The starting design is an antibody Fv that sits against a lysine-rich, mostly helical face of small ribosomal subunit protein bS6.

Target: MRTYESVLIVKPQLSDGEVGEFVTKAKELITKNGGEVISEEKLGRRKFTHEVNHVRDGFYLYLKFKAEPKFVKVFEDALKLNEKVLRSMTMVAVEVKVKPAPVVAK

Starting design: VH: QVQLVQSGAEVKKPGASVKVSCKASGYTSNDYNINWVRQAPGQGLEWIGWIDFDSGRTKYNEKFKGRVTMTRDTSISTAYMELSRLRSDDTAVYYCATGPNELSLYFEYWGQGTLVTVSS VL: DIQMTQSPSSLSASVGDRVTITCKASQNIDISLAWFQQKPGKAPKALIYSADNLESGVPSRFSGSGSGTDFTLTISSLQPEDFATYYCQQTSGYSRTFGQGTKLEIK

Modelled complex:
Amino acid sequence: MRTYESVLIVKPQLSDGEVGEFVTKAKELITKNGGEVISEEKLGRRKFTHEVNHVRDGFYLYLKFKAEPKFVKVFEDALKLNEKVLRSMTMVAVEVKVKPAPVVAK
Amino acid sequence: QVQLVQSGAEVKKPGASVKVSCKASGYTSNDYNINWVRQAPGQGLEWIGWIDFDSGRTKYNEKFKGRVTMTRDTSISTAYMELSRLRSDDTAVYYCATGPNELSLYFEYWGQGTLVTVSS
Amino acid sequence: DIQMTQSPSSLSASVGDRVTITCKASQNIDISLAWFQQKPGKAPKALIYSADNLESGVPSRFSGSGSGTDFTLTISSLQPEDFATYYCQQTSGYSRTFGQGTKLEIK
């Protein structure tokens, strides 16, 4: 089990109720695969314009959860195939507090 | 509880088209995908494509692109699969299949199947 | 497209036997694999999702394992109702590809 953070951008046309239902379904996908949802946050509608990357306007969502590493692909695949999801990113939550510069010999 | 009920068996001649219906019940919204799968006699399962029931957007197996059209009618919770220019090797049982919601990756719920027979 | 190859294509076994069925993907699909049971004249029934998760109501004698390209369905003690055809399905990406099936027959 590891802790993950996921940021989802969903269609800005979704109502607050529809966003809530979508978050519930995403949480159920996590728990059905043996994960545990730690927190959720609706970050709100945002608009971005940037020369290097065209970041989509959308409703931004945050999920923090514990899951087996093998689940991450299942989660991202489900989100990628869903037309309500414009973009998703799932990353390992960083917990390291000590800053010695360990050298890995390889 | 999600249930899928399909239209009855059909007999068609080569060159004709067939349209199979799949009525969904037990969903609280239009947020689900309907997949279509066929099985020729004595053969395995073959995925044809899927339709997003809310948007009507489709993805087709390349083998069927150009001959298959998937549509839906949200007012009666019914999805349709139409296969044109039928050939004898299109004889199969056609299934619709889905999961509990739009984030499901595999087919938990299946229709009863619709036999389509293509013969001269 | 990702090709799924099952083996054996058929097998005969007796009640109480331990049975294994394998499924091989043409490329890495991590754990994006499901198993289905189909009896004659019936629609397929979901058994296992995400390689090793039992669907609700499926007996514990069924188990799945594997990741990457090689997957196994195991029935630990075969029962009379387990004689059926079994299919694996990959759920990686947009397409859904089934194995050709494994027919499990009573001896």
């Amino acid at each position: 089990m590891r802790t993950y953070e996921s940021v989802l951008i969903v269609k800005p046309q979704l109502s607050d109720g529809e966003v809530g239902e979508f978050v519930t379904k995403a949480k159920e996908l996590i728990t059905k695969n043996g994960g545990e949802v730690i927190s959720e946050e609706k970050l709100g509608r945002r608009k971005f314009t940037h020369e290097v990357n065209h970041v989509r306007d959308g409703f931004y969502l945050y999920l923090k959860f514990k899951a087996e590493p093998k689940f991450v692909k299942v989660f991202e695949d489900a989100l990628k195939l869903n037309e309500k999801v414009l973009r998703s990113m799932t990353m390992v939550a960083v917990e390291v507090k000590v800053k010695p510069a360990p050298v890995v010999a390889k | 509880q999600v249930q899928l009920v399909q239209s009855g068996a059909e007999v068609k001649k080569p060159g004709a088209s067939v349209k199979v219906s799949c009525k969904a019940s037990g969903y609280t919204s239009n947020d689900y995908n309907i997949n279509w799968v066929r099985q020729a006699p004595g053969q395995g399962l073959e995925w044809i494509g899927w339709i997003d029931f809310d948007s009507g957007r489709t993805k087709y197996n390349e083998k069927f692109k150009g001959r298959v059209t998937m549509t839906r009618d949200t007012s009666i919770s019914t999805a349709y699969m139409e296969l044109s220019r039928l050939r004898s090797d299109d004889t199969a049982v056609y299934y619709c299949a889905t999961g509990p919601n739009e984030l499901s990756l595999y087919f938990e719920y299946w229709g009863q199947g619709t036999l389509v027979t293509v013969s001269s | 497209d990702i090709q799924m190859t099952q083996s054996p294509s058929s097998l005969s076994a007796s009640v109480g036997d331990r049975v294994t069925i394998t499924c091989k993907a043409s490329q890495n699909i991590d754990i994006s694999l499901a198993w289905f049971q189909q009896k004659p004249g019936k629609a397929p029934k979901a058994l296992i999702y995400s390689a090793d998760n039992l669907e609700s109501g499926v007996p514990s004698r069924f188990s799945g394992s594997g990741s990457g390209t090689d997957f196994t369905l195991t029935i630990s003690s075969l029962q009379p109702e387990d004689f059926a055809t079994y299919y694996c399905q990959q759920t990686s990406g947009y397409s859904r590809t089934f194995g050709q099936g494994t027919k499990l027959e009573i001896k």

All structures and binding outcomes here are predictions, untested by experiment. Numbering is sequential along each chain; binder residues are labelled heavy or light, and unlabelled residues are the target's.

Heavy CDR3 lies across Phe22, Lys25, Ala26 and Ala78, while heavy CDR2 meets Glu83 in a loop. The light chain reaches Lys32, Asn33 and the stretch from Lys70 to Leu81.

## Step 1: heavy 52 and 103

With arginine in place of heavy Asp52 and phenylalanine in place of heavy Leu103, the design is predicted to bind more tightly, and both edits are kept. The arginine turns a like-charge approach to Glu83 into a salt bridge and hydrogen-bonds to the Leu81 backbone. The phenylalanine still rests on Phe22, Lys25 and Ala26 but trades polar Asn82 for Leu79. Charge matching and hydrophobic packing may both contribute.

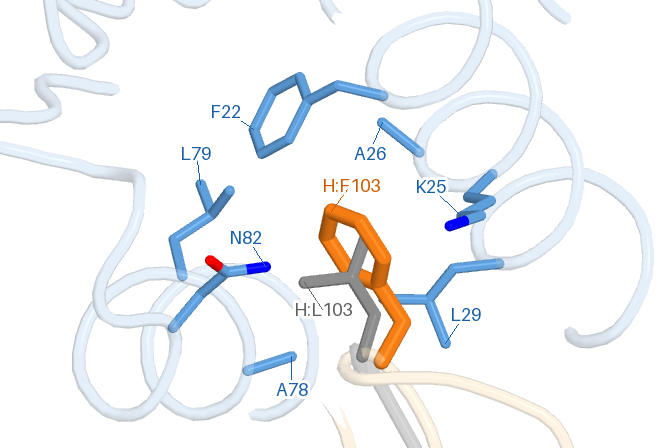
Phenylalanine (orange) in place of heavy Leu103 (gray), with target residues including Phe22, Lys25 and Leu79 in blue. Only one of the repeated predictions is pictured each time, with dashes for its possible hydrogen bonds; the text counts only contacts that most of the models share.

## Step 2: heavy 103, light 32

Leucine in place of heavy Phe103, with asparagine in place of light Ser32, is predicted to be very harmful. The asparagine gains a hydrogen bond to Asp77, but the leucine leaves Leu79 for Ala78 and Asn82, and heavy Arg52 loses its bond to Leu81. The aromatic ring may fill this patch better, though neither edit is isolated.

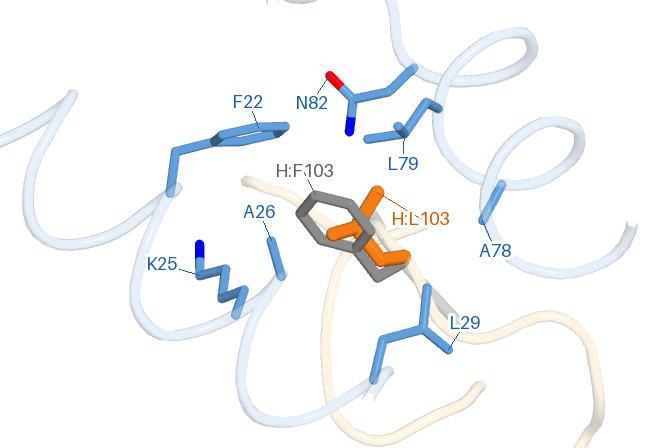
Leucine in place of heavy Phe103, beside Phe22, Ala78, Leu79 and Asn82.

## Step 3: heavy 29, light 30

Aspartate in place of heavy Ser29 and glycine in place of light Asp30 are predicted to be helpful, and both carry forward. Where the serine had no steady contact, the aspartate forms a salt bridge with Lys25, plausibly outweighing its closeness to acidic Glu21. The glycine gives up only glancing contacts with Lys70 and Lys73.

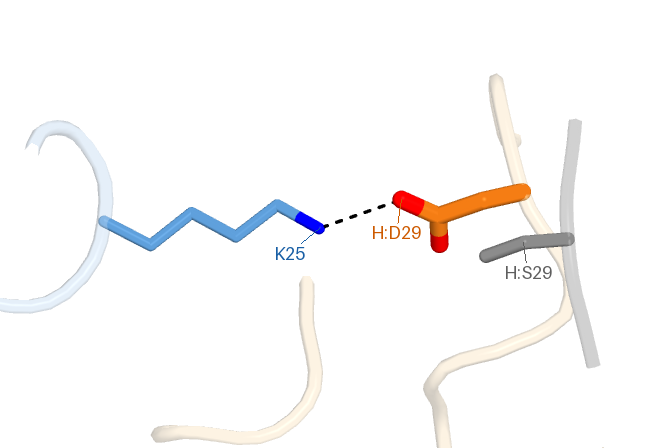
Aspartate in place of heavy Ser29, beside Lys25.

## Step 4: light 31 and 94

Valine in place of light Ile31 and asparagine in place of light Tyr94 are predicted to be harmless, but bring no gain and are not kept. The shorter valine retains Lys70 and loses Val74, while the asparagine only grazes Leu81, where the tyrosine packed. These two packing contacts therefore seem dispensable.

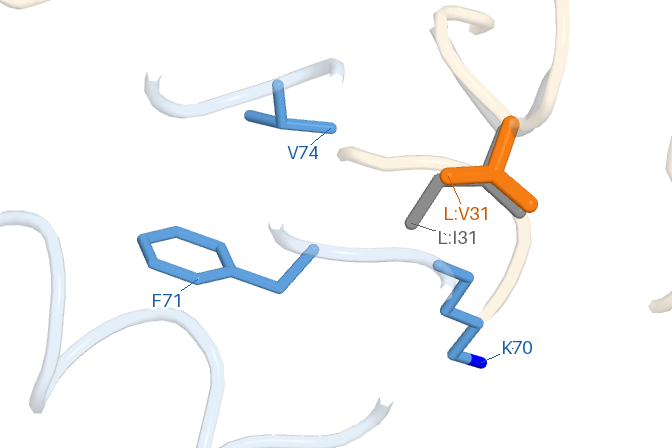
Valine in place of light Ile31, with Lys70, Phe71 and Val74.

## Step 5: light 28 and 53

The variant with aspartate in place of light Asn28 and leucine in place of light Asn53 is expected to be a stronger binder, and becomes the best design so far. The leucine settles against Asn33, which the asparagine only brushed. Light position 28 makes no steady contact before or after, although its new negative charge might suit this lysine-rich face from a distance.

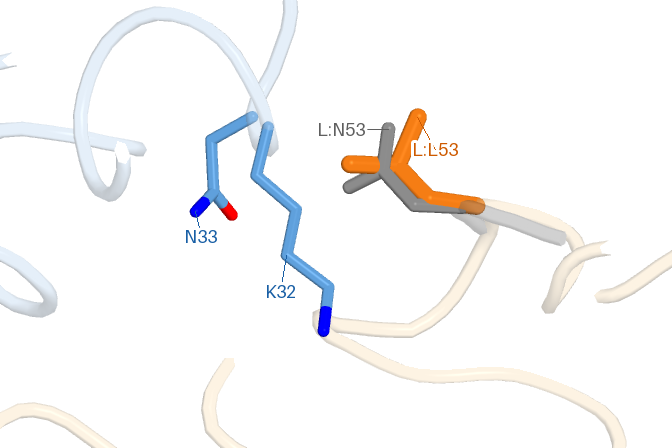
Leucine in place of light Asn53, beside Lys32 and Asn33.

## Step 6: light 29 and 92

Given tryptophan in place of light Ile29 and histidine in place of light Ser92, the design is predicted to bind far more weakly. The histidine loses the serine's hydrogen bond to Lys73, and the tryptophan, like the isoleucine, hardly reaches that lysine. The extra bulk may strain the loops, since the contacts alone explain little of so large a drop.

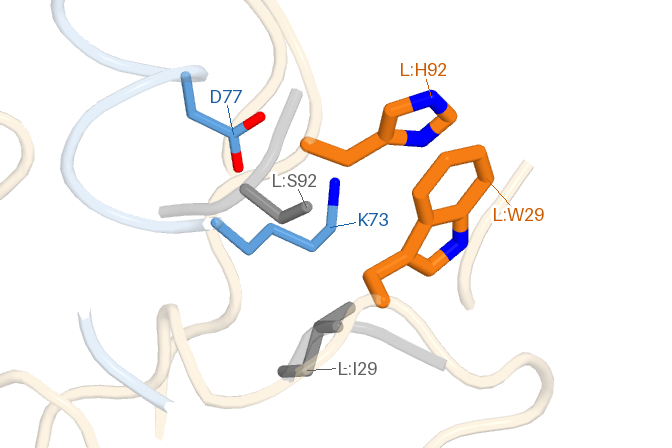
Histidine in place of light Ser92 and tryptophan in place of light Ile29, with Lys73 and Asp77.

## Step 7: light 32 and 93

Asparagine in place of light Ser32, together with serine in place of light Gly93, is predicted to be harmful. The asparagine turns faint contacts into packing against Val74 and a hydrogen bond to Asp77, while light position 93 still just skims Leu81. Light Ser92, however, loses its bond to Lys73, so the gains may come with an unfavorable shift in light CDR3.

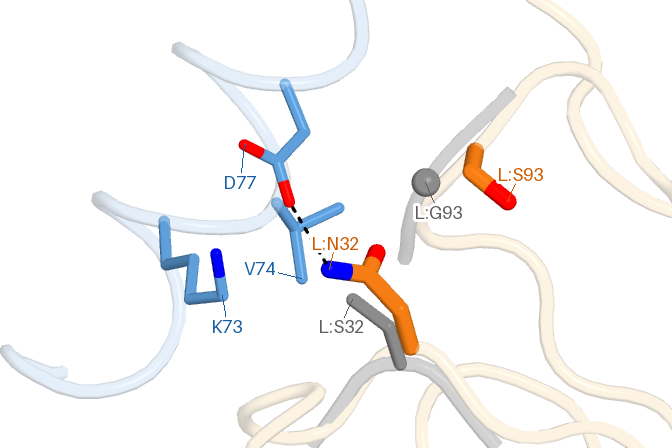
Asparagine in place of light Ser32 and serine in place of light Gly93, with Lys73, Val74 and Asp77.

## Step 8: heavy 103, light 96

With proline in place of heavy Phe103 and lysine in place of light Arg96, the Fv is expected to be a much weaker binder. The phenylalanine spanned Phe22, Lys25, Ala26, Leu29 and Leu79; the proline reaches only Ala78 and Leu81, and heavy Asn101 and heavy Glu102 both release Lys25. Light position 96 stays marginal at Leu81, so the small, backbone-constraining proline is the likelier cause.

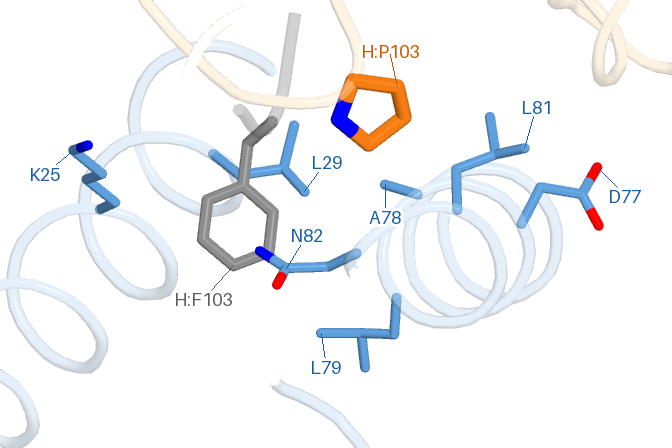
Proline in place of heavy Phe103, near Lys25, Leu29, Ala78 and Leu81.

## Step 9: heavy 100, light 93

Alanine in place of heavy Pro100 and serine in place of light Gly93 yield a design predicted to bind more weakly. The heavy position remains without steady contact and the light one still grazes Leu81, but heavy Arg52 loses its hydrogen bond to the Leu81 backbone. Proline and glycine often set loop shape, so the effect may be indirect.

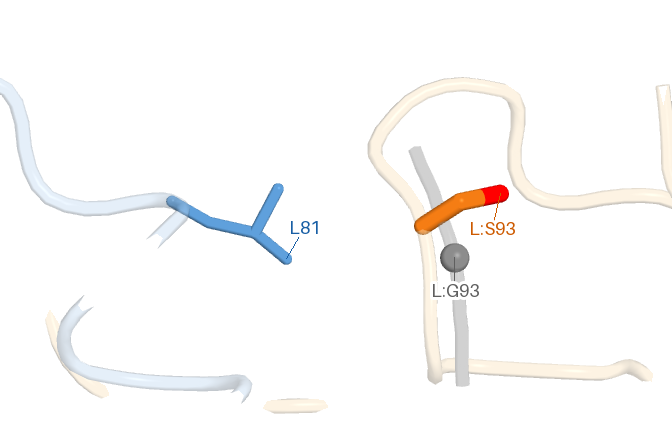
Serine in place of light Gly93, beside Leu81.

## Step 10: heavy 54, light 31

Pairing alanine in place of heavy Asp54 with leucine in place of light Ile31 is predicted to be very harmful. The alanine removes a like charge near Glu83, and the leucine keeps Lys70 but loses Val74. Because that same loss is tolerated in step 4, the contacts do not explain this result.

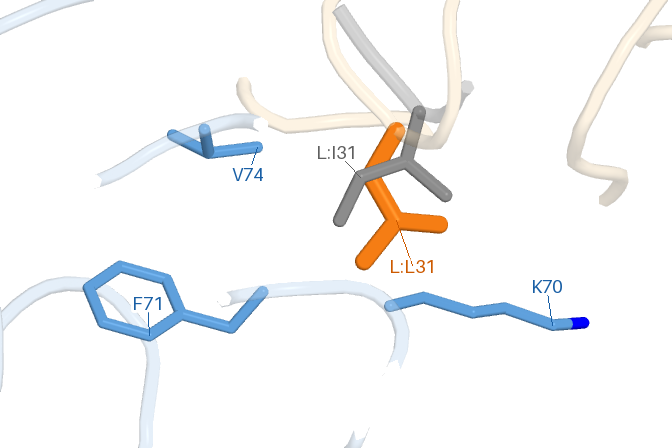
Leucine in place of light Ile31, with Lys70, Phe71 and Val74.

## Step 11: heavy 102, light 32

Aspartate in place of heavy Glu102 and arginine in place of light Ser32 leave predicted binding about the same, and neither is kept. The shorter acid retains Lys84 and bonds to Asn82 but loses Lys25. The arginine forms a salt bridge with Asp77, which the serine only brushed, yet lies near like-charged Lys73, whose bond to light Ser92 disappears. Gains and losses may cancel.

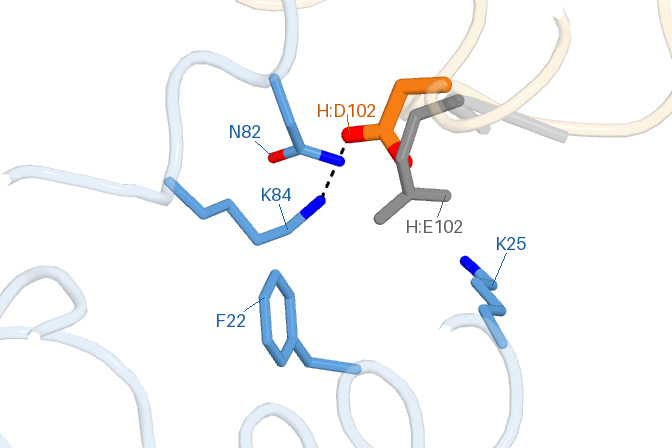
Aspartate in place of heavy Glu102, with Phe22, Lys25, Asn82 and Lys84.

## Step 12: light 49 and 92

A design carrying leucine in place of light Tyr49 and glycine in place of light Ser92 is expected to be a far weaker binder. The framework tyrosine lay against Lys32 and hydrogen-bonded to its backbone; the leucine scarcely reaches it, and heavy Tyr106 also loses its bond there. The glycine lacks the hydroxyl that held Lys73, so both edits may contribute.

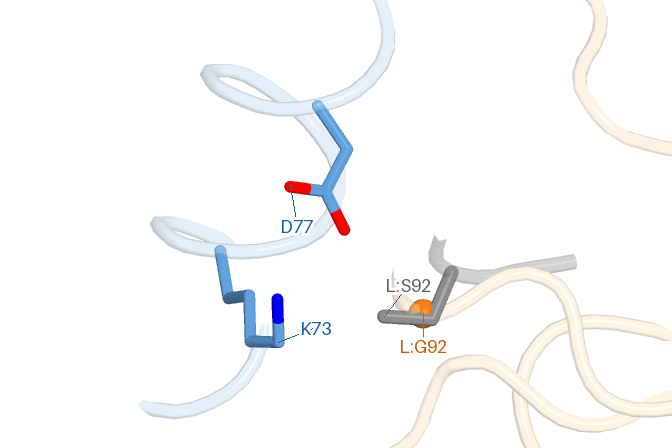
Glycine in place of light Ser92, beside Lys73 and Asp77.

## Step 13: heavy 103, light 31

Arginine in place of heavy Phe103, alongside valine in place of light Ile31, is predicted to be very harmful. The variant cannot be placed reliably on the target, so its contacts are unknown. Since the valine is tolerated in step 4, the likelier cause is a charge where the phenylalanine filled a largely hydrophobic patch.

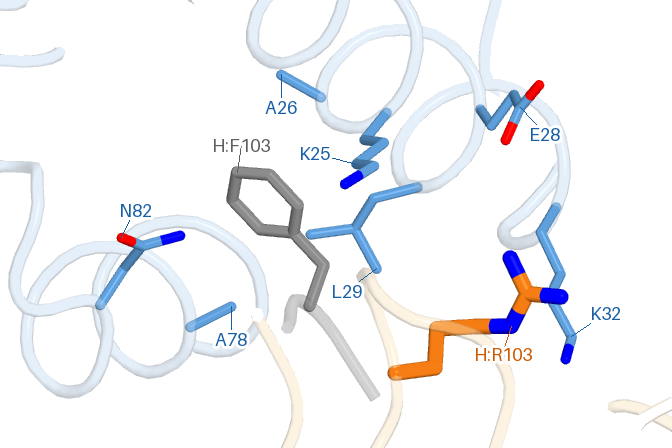
Arginine in place of heavy Phe103, overlaid on the earlier design's pose, near Lys25, Ala26, Leu29 and Ala78.

## Step 14: light 29 and 49

With leucine in place of both light Ile29 and light Tyr49, the Fv is predicted to bind much more weakly. Light position 29 still only skims Lys73. As in step 12, Lys32 loses the tyrosine's packing and backbone hydrogen bond, along with its bond to heavy Tyr106. The repetition points to light Tyr49, although it is never changed alone.

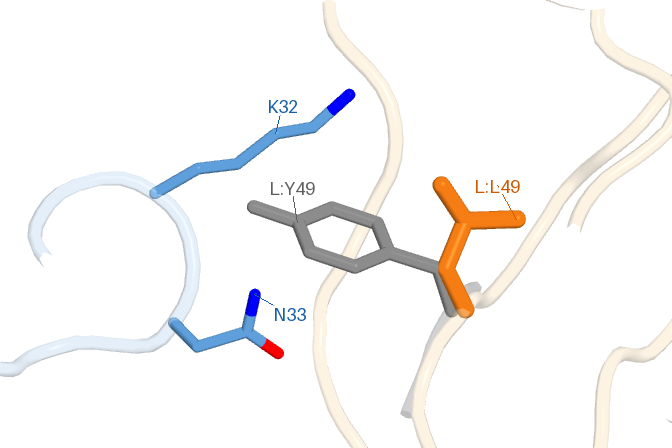
Leucine in place of light Tyr49, beside Lys32 and Asn33.

## Step 15: light 29 and 50

Leucine in place of light Ile29 and arginine in place of light Ser50 are expected to make a much weaker binder. The arginine keeps the serine's hydrogen bond to Asn33, adding packing against Asn33 and Val74 and a salt bridge with Glu68. Lys73 loses its faint contact with light position 29 and its bond to light Ser92. These mostly favorable contact changes leave the large drop unexplained.

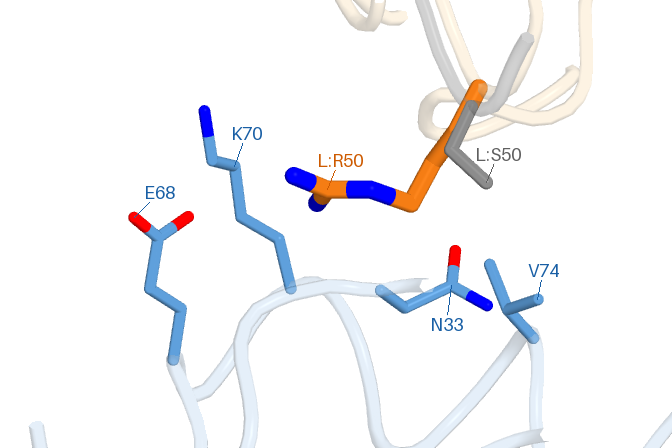
Arginine in place of light Ser50, with Asn33, Glu68, Lys70 and Val74.

## Final design

The best design overall combines the edits of steps 1, 3 and 5. It is predicted to bind far more tightly than the start, with a confidently modelled interface.

Final design: VH: QVQLVQSGAEVKKPGASVKVSCKASGYTDNDYNINWVRQAPGQGLEWIGWIRFDSGRTKYNEKFKGRVTMTRDTSISTAYMELSRLRSDDTAVYYCATGPNEFSLYFEYWGQGTLVTVSS VL: DIQMTQSPSSLSASVGDRVTITCKASQDIGISLAWFQQKPGKAPKALIYSADLLESGVPSRFSGSGSGTDFTLTISSLQPEDFATYYCQQTSGYSRTFGQGTKLEIK

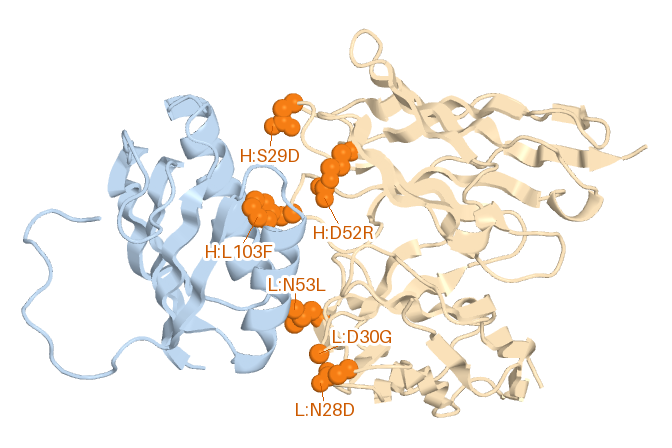
The final complex, with the target pale blue, the binder pale orange and side chains changed from the start as orange spheres.

Because the edits come in pairs, preferences at single positions are inferences. The predictions favor an aromatic ring at heavy 103 for the patch around Phe22, Ala26, Leu29 and Leu79. They favor locally matched charges: arginine at heavy 52 and 57 for Glu83, and acids at heavy 29, 31 and 102 for Lys25 and Lys84. Tyrosines at light 49 and heavy 106 hold Lys32, serine at light 50 and leucine at light 53 suit Asn33, and serine at light 92 bonds to Lys73.

The predictions argue against proline or arginine at heavy 103 and against losing light Tyr49. Less certainly, they disfavor arginine at light 50 and changes to light Ile29, light Ser92, light Gly93 or heavy Pro100, which may help hold the loops in shape.